Client: A tyrosine on a target loop, nestled against the nanobody's framework, marks this site on a DUF1684 domain-containing protein from Mucilaginibacter.

The target is: MPVFSGTGQQYVRYATLSFTLKGKPMQLSLYKSVSLSKLPQYSDYLFLPFADETNGVSTYAGGRYIDLSTGDLKGNTLVIDFNKAYNPYCAFGGGYSCPKPPDENKLQVAIEAGEKTFAGKNGH

The starting nanobody is: QVQLVETGGGLVQPGGSLRLSCTASGFPISGIIMTWYRQAPGKQRELVAVIMGSDSYKNYTDSVRGRFTISRDNTKNMVYLQMNSLKPEDTAVYYCNVFFDDSWGQGTQVTVSS

A model of the two together, with the target as the first chain:
Amino acid sequence: MPVFSGTGQQYVRYATLSFTLKGKPMQLSLYKSVSLSKLPQYSDYLFLPFADETNGVSTYAGGRYIDLSTGDLKGNTLVIDFNKAYNPYCAFGGGYSCPKPPDENKLQVAIEAGEKTFAGKNGH
Amino acid sequence: QVQLVETGGGLVQPGGSLRLSCTASGFPISGIIMTWYRQAPGKQRELVAVIMGSDSYKNYTDSVRGRFTISRDNTKNMVYLQMNSLKPEDTAVYYCNVFFDDSWGQGTQVTVSS
């Protein structure tokens, strides 16, 4: 497996989304990439790293990512499509350069949508 | 060995199209930020297009927006750059890379000329 540089991207919190899922109040924070924000044409990227109760069971133990854009915001609202969740490259082996989901983005529910573990695919 | 190989360049008339391919071997591209860069004669290498670890976010430098499309096929371990409405100023060597890596392949030459 290739080993990529240990100089991972730096991220800063941009906004926090509040929502209800399965009757429980939840929050997810969105992050901006420091590197991409220096390039005006790429400064609209929003990074959503998250964890949920499927990690280490049906999904990668280190959490998953969703890619979003500031253009996805409609006033004060944003639609999150968990079918777009994908595995970090560290799911295929690798070093400590993959961003870990912050504690605030660890959901206390199972999110069954999105990419499953590479080694543990269940044949959806 | 970890390798990225660019193909699909060539000579094309203004207004024409080309599809560049980037074949990755030695690692799966799934979950990796992939990029296309280009370097015209006498100019610095510039970022042309980015696709995040999924295909849910793509973006481009302003001079190619609406004309170029980056895409990925994780099953084939490939990244593409579809280039339409080509202009002489698109003449360059085109490189595929992982976003944070500073190692470069040979690239593929695109020449747009009457």
């Amino acid at each position: 497996m290739p080993v990529f540089s240990g100089t991972g991207q730096q991220y800063v919190r941009y906004a926090t989304l509040s929502f209800t899922l399965k009757g429980k109040p939840m929050q997810l924070s969105l992050y901006k990439s420091v590197s991409l924000s220096k390039l005006p044409q790429y400064s609209d990227y929003l990074f959503l790293p998250f964890a949920d109760e499927t990690n280490g069971v049906s999904t990668y133990a280190g959490g998953r990512y969703i890619d979003l854009s500031t253009g996805d915001l409609k006033g004060n609202t944003l639609v999150i499509d968990f079918n777009k969740a994908y595995n970090p490259y560290c799911a295929f082996g690798g070093g400590y350069s993959c961003p870990k989901p912050p504690d605030e983005n660890k959901l206390q529910v199972a999110i069954e949508a999105g990419e499953k573990t590479f080694a543990g695919k269940n044949g959806h | 060995q970890v390798q990225l190989v660019e193909t699909g360049g060539g000579l094309v008339q203004p207004g024409g199209s080309l599809r560049l391919s980037c074949t990755a071997s030695g690692f799966p591209i799934s979950g990796i930020i992939m990029t296309w860069y280009r370097q015209a004669p006498g100019k610095q290498r510039e970022l042309v297009a980015v696709i995040m670890g999924s295909d849910s976010y793509k973006n481009y430098t302003d001079s190619v927006r609406g004309r170029f499309t980056i895409s990925r096929d994780n099953t084939k371990n490939m990244v593409y750059l579809q280039m339409n409405s080509l202009k002489p100023e698109d003449t360059a060597v085109y490189y595929c890379n992982v976003f944070f890596d500073d190692s470069w392949g040979q690239g593929t030459q695109v020449t747009v000329s009457s």

How are variants judged?

Consultant: Structures and outcomes alike are computed, so each verdict reflects a predicted interface's score rather than an experiment. Each variant is compared with the template, the best design so far. That tyrosine is target Y42; numbering is sequential along each chain, without an antibody scheme.

Client: Binder S56, in CDR2, only grazes target D67 and K84. What does S56->G do?

Consultant: It is predicted to be harmful. No reliable pose emerges, so contacts cannot explain why, though glycine may loosen the loop.

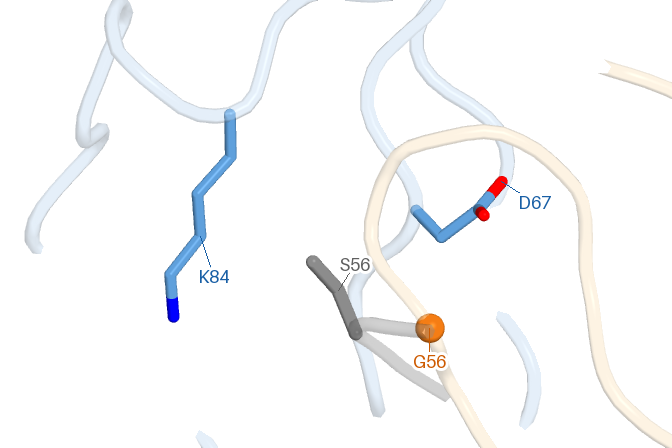
S56->G beside target D67 and K84, with the old side chain gray, the new orange and target residues blue. In every panel, a dashed line is a polar contact in that particular model; only those that persist from model to model count as bonds in the text.

Client: What about G31->T with F99->L? In CDR1, G31 skims target Y86, N87 and Y89; in CDR3, F99 rests on target L36.

Consultant: That variant is a far poorer predicted binder, with no trustworthy placement. The pair alone cannot show which mutation is responsible.

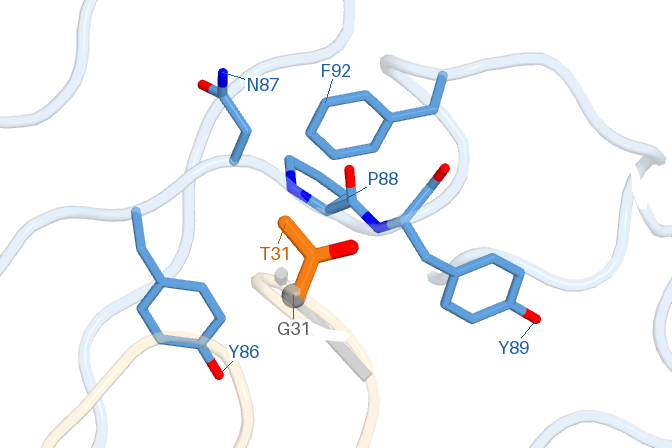
G31->T near target Y86, N87 and Y89.

Client: And S30->I with Y57->N? S30 contacts target F92, while Y57 hydrogen-bonds to target D44 and lies against Y45 and S69.

Consultant: It is inferior by the score, and its pose is uncertain. Losing the broad aromatic ring may matter, but so may the isoleucine.

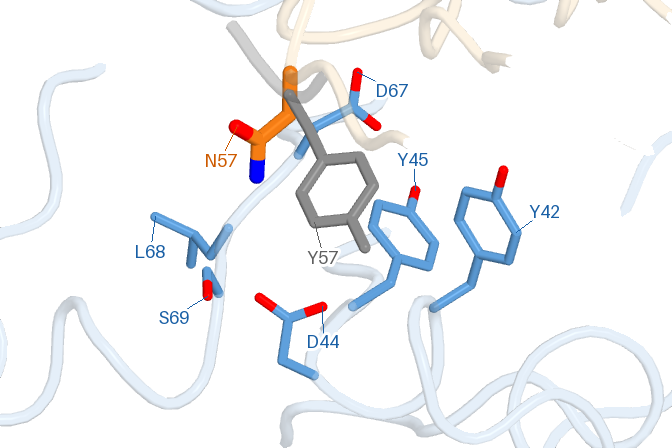
Y57->N near target D44, Y45 and S69.

Client: I32 leans on target Y89, and F100 on target Q9. How do I32->Q and F100->D fare together?

Consultant: They give a better predicted binder, which becomes the template. Q32 keeps the Y89 contact, while D100 only brushes target T7 and Q9. Polar side chains may suit these surroundings, though neither earns separate credit.

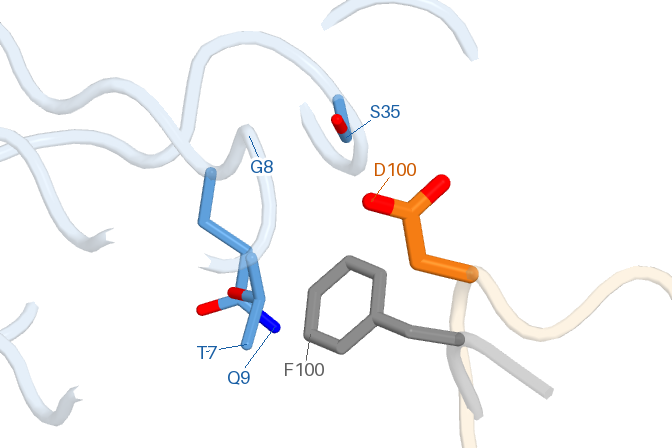
F100->D among target T7, G8, Q9 and S35.

Client: N59 touches target Y42 and hydrogen-bonds to D44 and the Q41 backbone. What comes of N59->L?

Consultant: The score is about level, so the template stays. Leucine keeps Y42 but loses both bonds, and binder Y57 switches its hydrogen bond from target D44 to S69, perhaps compensating.

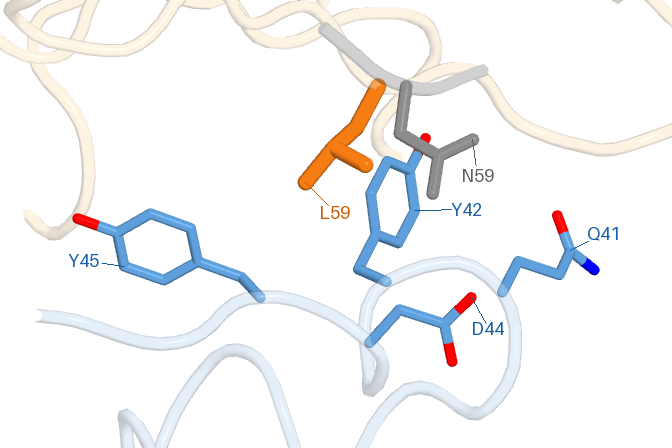
N59->L beside target Q41, Y42 and D44.

Client: What about F99->L alone, with F99 now against target S35 and L36?

Consultant: It is predicted to be helpful and is carried forward. L99 retains L36 and adds a backbone hydrogen bond to target Q9, so a smaller hydrophobe may seat the loop better. This casts suspicion on G31->T earlier, although the background differs.

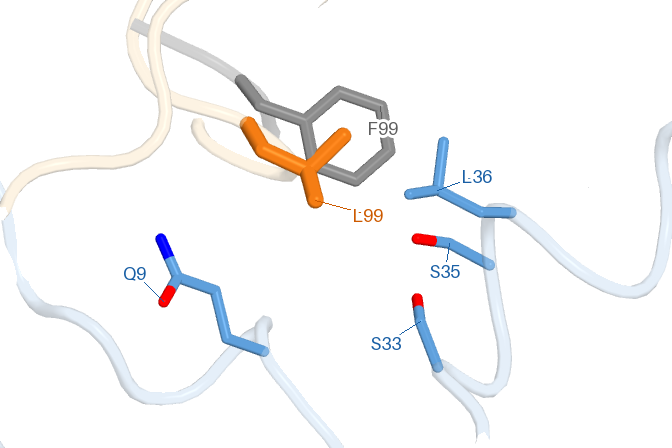
F99->L with target Q9, S35 and L36.

Client: D100 now meets target G8 and Q9 and hydrogen-bonds to S35; D101 hardly reaches target Y96. What follows from D100->L with D101->G?

Consultant: The pair is far inferior by the score. Neither new residue holds a steady contact, and the pose shifts. Leucine's side chain cannot replace the bond to S35, a plausible cause.

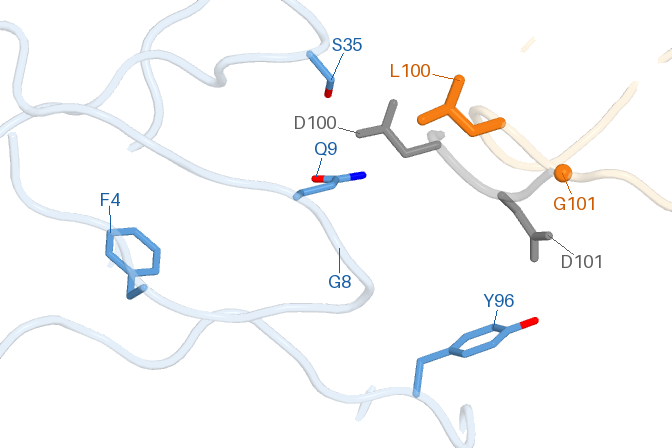
D100->L and D101->G near target Q9, S35 and Y96.

Client: M52, in CDR2, sits against target Y45 and D67. And M52->A?

Consultant: This is a better predicted binder and the new template. Alanine keeps both contacts, binder I33 reaches Y45, and the binder's G53 backbone hydrogen-bonds to D67. Less bulk probably lets the loop settle closer.

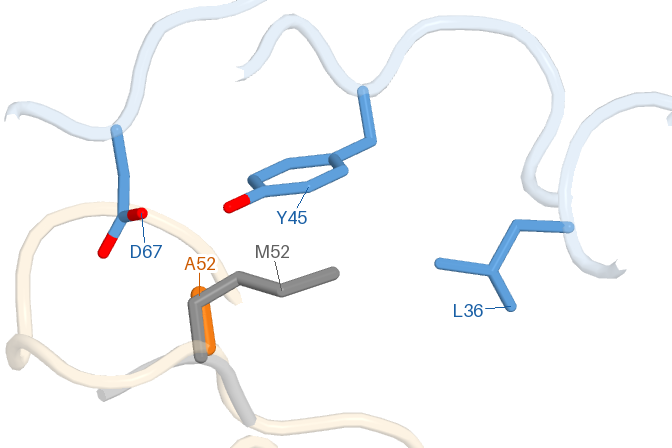
M52->A beside target L36, Y45 and D67.

Client: D101 now contacts target T7. What does D101->G do by itself?

Consultant: It is predicted to be harmless, but is not kept. G101 has no stable contact, suggesting that this side chain is dispensable and that D100->L drives the earlier pair's loss.

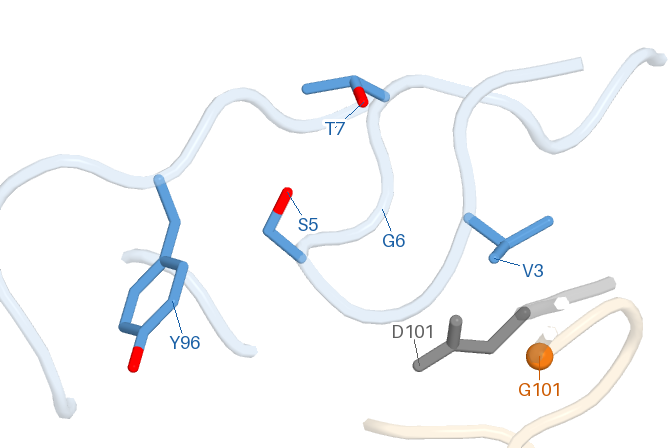
D101->G near target T7 and Y96.

Client: Take G31->W with D101->H. G31 lies at the fringe of target Y86, N87 and Y89, and D101 touches T7.

Consultant: Predicted binding is essentially unchanged, and the template stands. W31 reaches target Y65, P88 and Y96 through P99, while H101 finds no lasting partner. CDR1 gives up contacts with target F92 and Y89, so gains and losses may cancel.

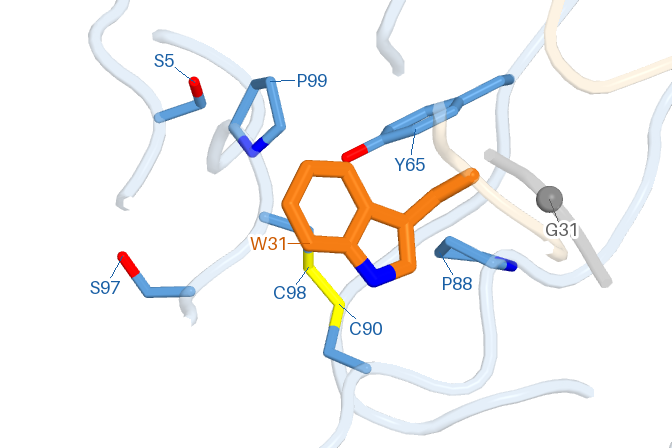
G31->W among target Y65, P88, S97, C98 and P99.

Client: G53 bonds through its backbone to target D67. How does G53->I compare?

Consultant: It is a poorer predicted binder. Isoleucine finds target F47, Y65 and Y86, but the D67 bond goes, as do CDR1 contacts with F92 and Y89. The added bulk seems to displace useful interactions.

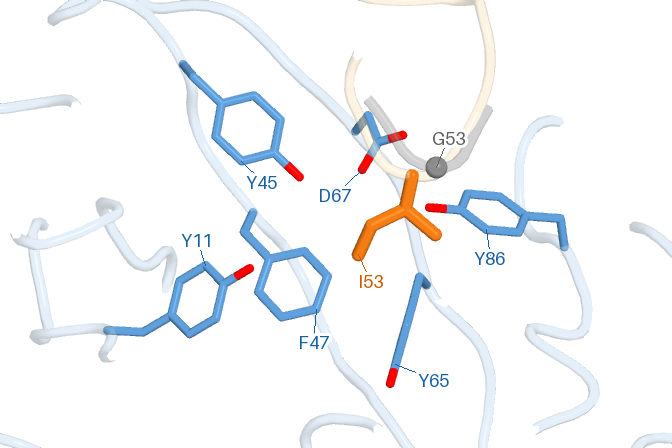
G53->I near target F47, Y65, D67 and Y86.

Client: What of G31->K with S54->D? G31 lightly touches target Y86, N87 and Y89; S54 meets Y86 and bonds to D67 through backbone and side chain.

Consultant: Together they are predicted to be harmful. The pose shifts, with K31 contacting target Y86 and bonding to the N83 backbone, while D54 merely grazes K84. Repulsion between D54 and target D67 is plausible, though the lysine may contribute.

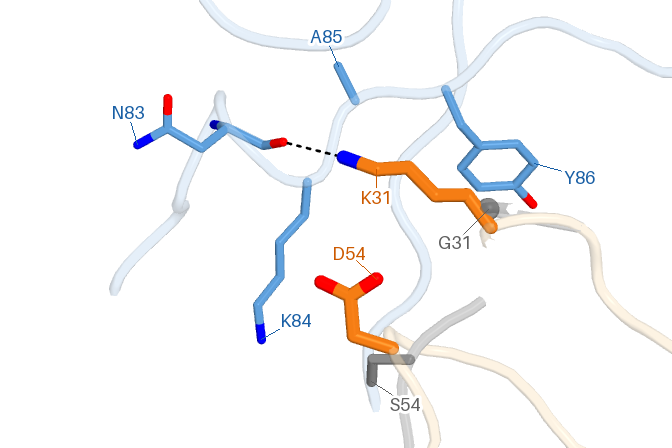
G31->K and S54->D near target N83, K84 and Y86.

Client: And S30->T with L99->G? S30 rests on target F92; L99 touches target L36 and Q9, with a backbone bond to the latter.

Consultant: By the score, this variant is inferior. T30 keeps F92, but G99 loses L36 and the bond, scarcely reaching Q9. That points toward the missing leucine without isolating it.

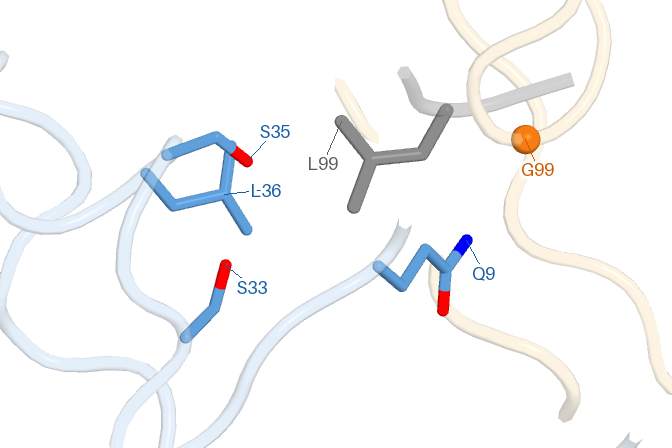
L99->G beside target Q9, S35 and L36.

Client: N59 bonds to target Q41 and D44 and lies against Y42, while V98 skims target Q9. What happens with N59->Q and V98->L?

Consultant: They are predicted to be harmless, with no gain to carry forward. Q59 keeps Y42 and the D44 bond, and L98 meets target T7. A new backbone bond from binder D62 to Q41 may offset the one lost.

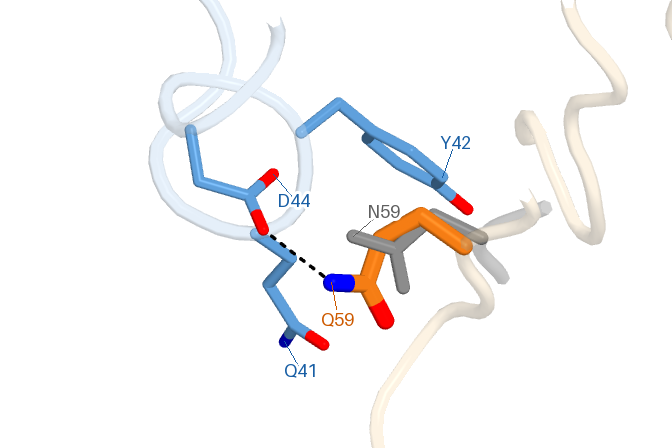
N59->Q with target Q41, Y42 and D44.

Client: How about I33->F with S56->D? I33 contacts target Y45, and S56 brushes target D67 and K84.

Consultant: The variant is superior by the score and becomes the template. F33 spans target L36 and Y45, while D56 settles against K84. Broader hydrophobic contact and complementary charge could each contribute.

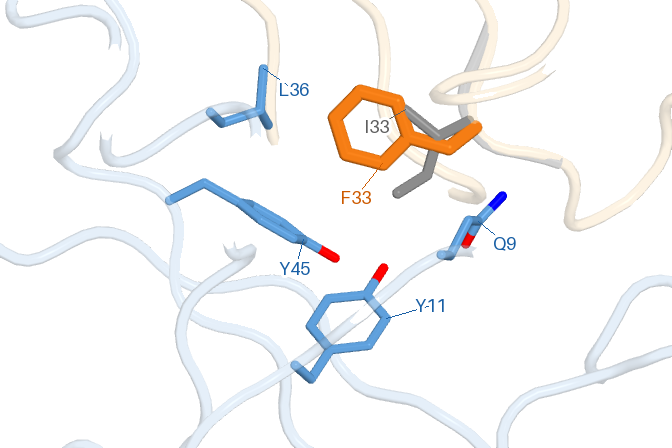
I33->F beside target L36 and Y45.

Client: A52 adjoins target Y45 and D67; L99 touches target L36 and bonds to Q9. What do A52->R and L99->V give?

Consultant: A far poorer predicted binder, in a different pose. R52 contacts target D67 and bonds to S69 and the L68 backbone, while V99 lands on Y42. Arginine may be too large for the original fit, although valine's share is unresolved.

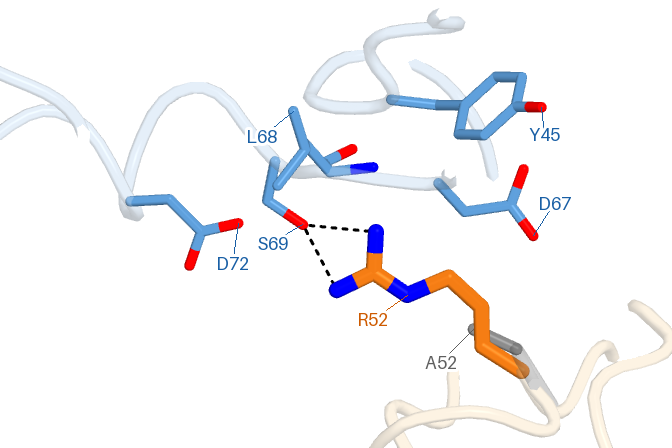
A52->R near target Y45, D67, L68 and S69.

Client: Which design is best overall?

Consultant: The one carrying I32->Q, I33->F, M52->A, S56->D, F99->L and F100->D. It is far superior to the start by the score, with a confidently predicted interface.

Its sequence is: QVQLVETGGGLVQPGGSLRLSCTASGFPISGQFMTWYRQAPGKQRELVAVIAGSDDYKNYTDSVRGRFTISRDNTKNMVYLQMNSLKPEDTAVYYCNVLDDDSWGQGTQVTVSS

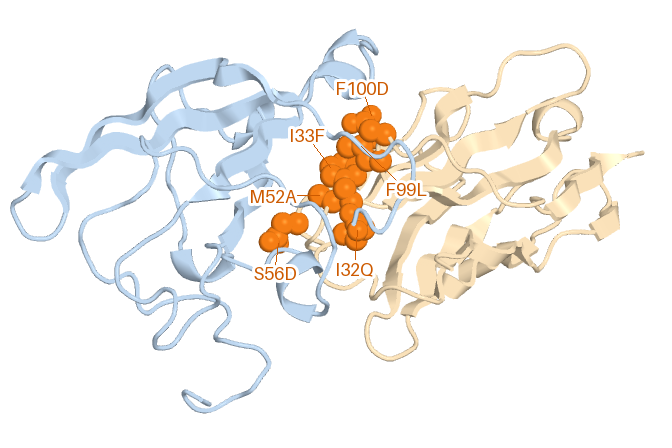
The final complex, target pale blue and binder pale orange, with side chains that differ from the start as orange spheres.

Client: So what does this target want from a binder?

Consultant: The predictions favor a compact CDR2 against target Y45, D67 and Y86: alanine at 52, glycine at 53 and a hydrogen-bonding serine at 54. In CDR3 they favor leucine at 99 on target L36, and aspartate at 100 bonding to S35. An aromatic at 33, an acid at 56 near target K84, and glutamine at 32 on Y89 have support only from paired mutations.

Binder L47, V48, V50, N59 and T61 hold target Y42, Y57 covers D44 and Y45, and P28 and S30 meet F92. Positions 59 and 101 tolerate the substitutions tried. The predictions argue against bulk at 52 or 53 and glycine at 56, and, less directly, against an acid at 54, glycine at 99 or a hydrophobe at 100.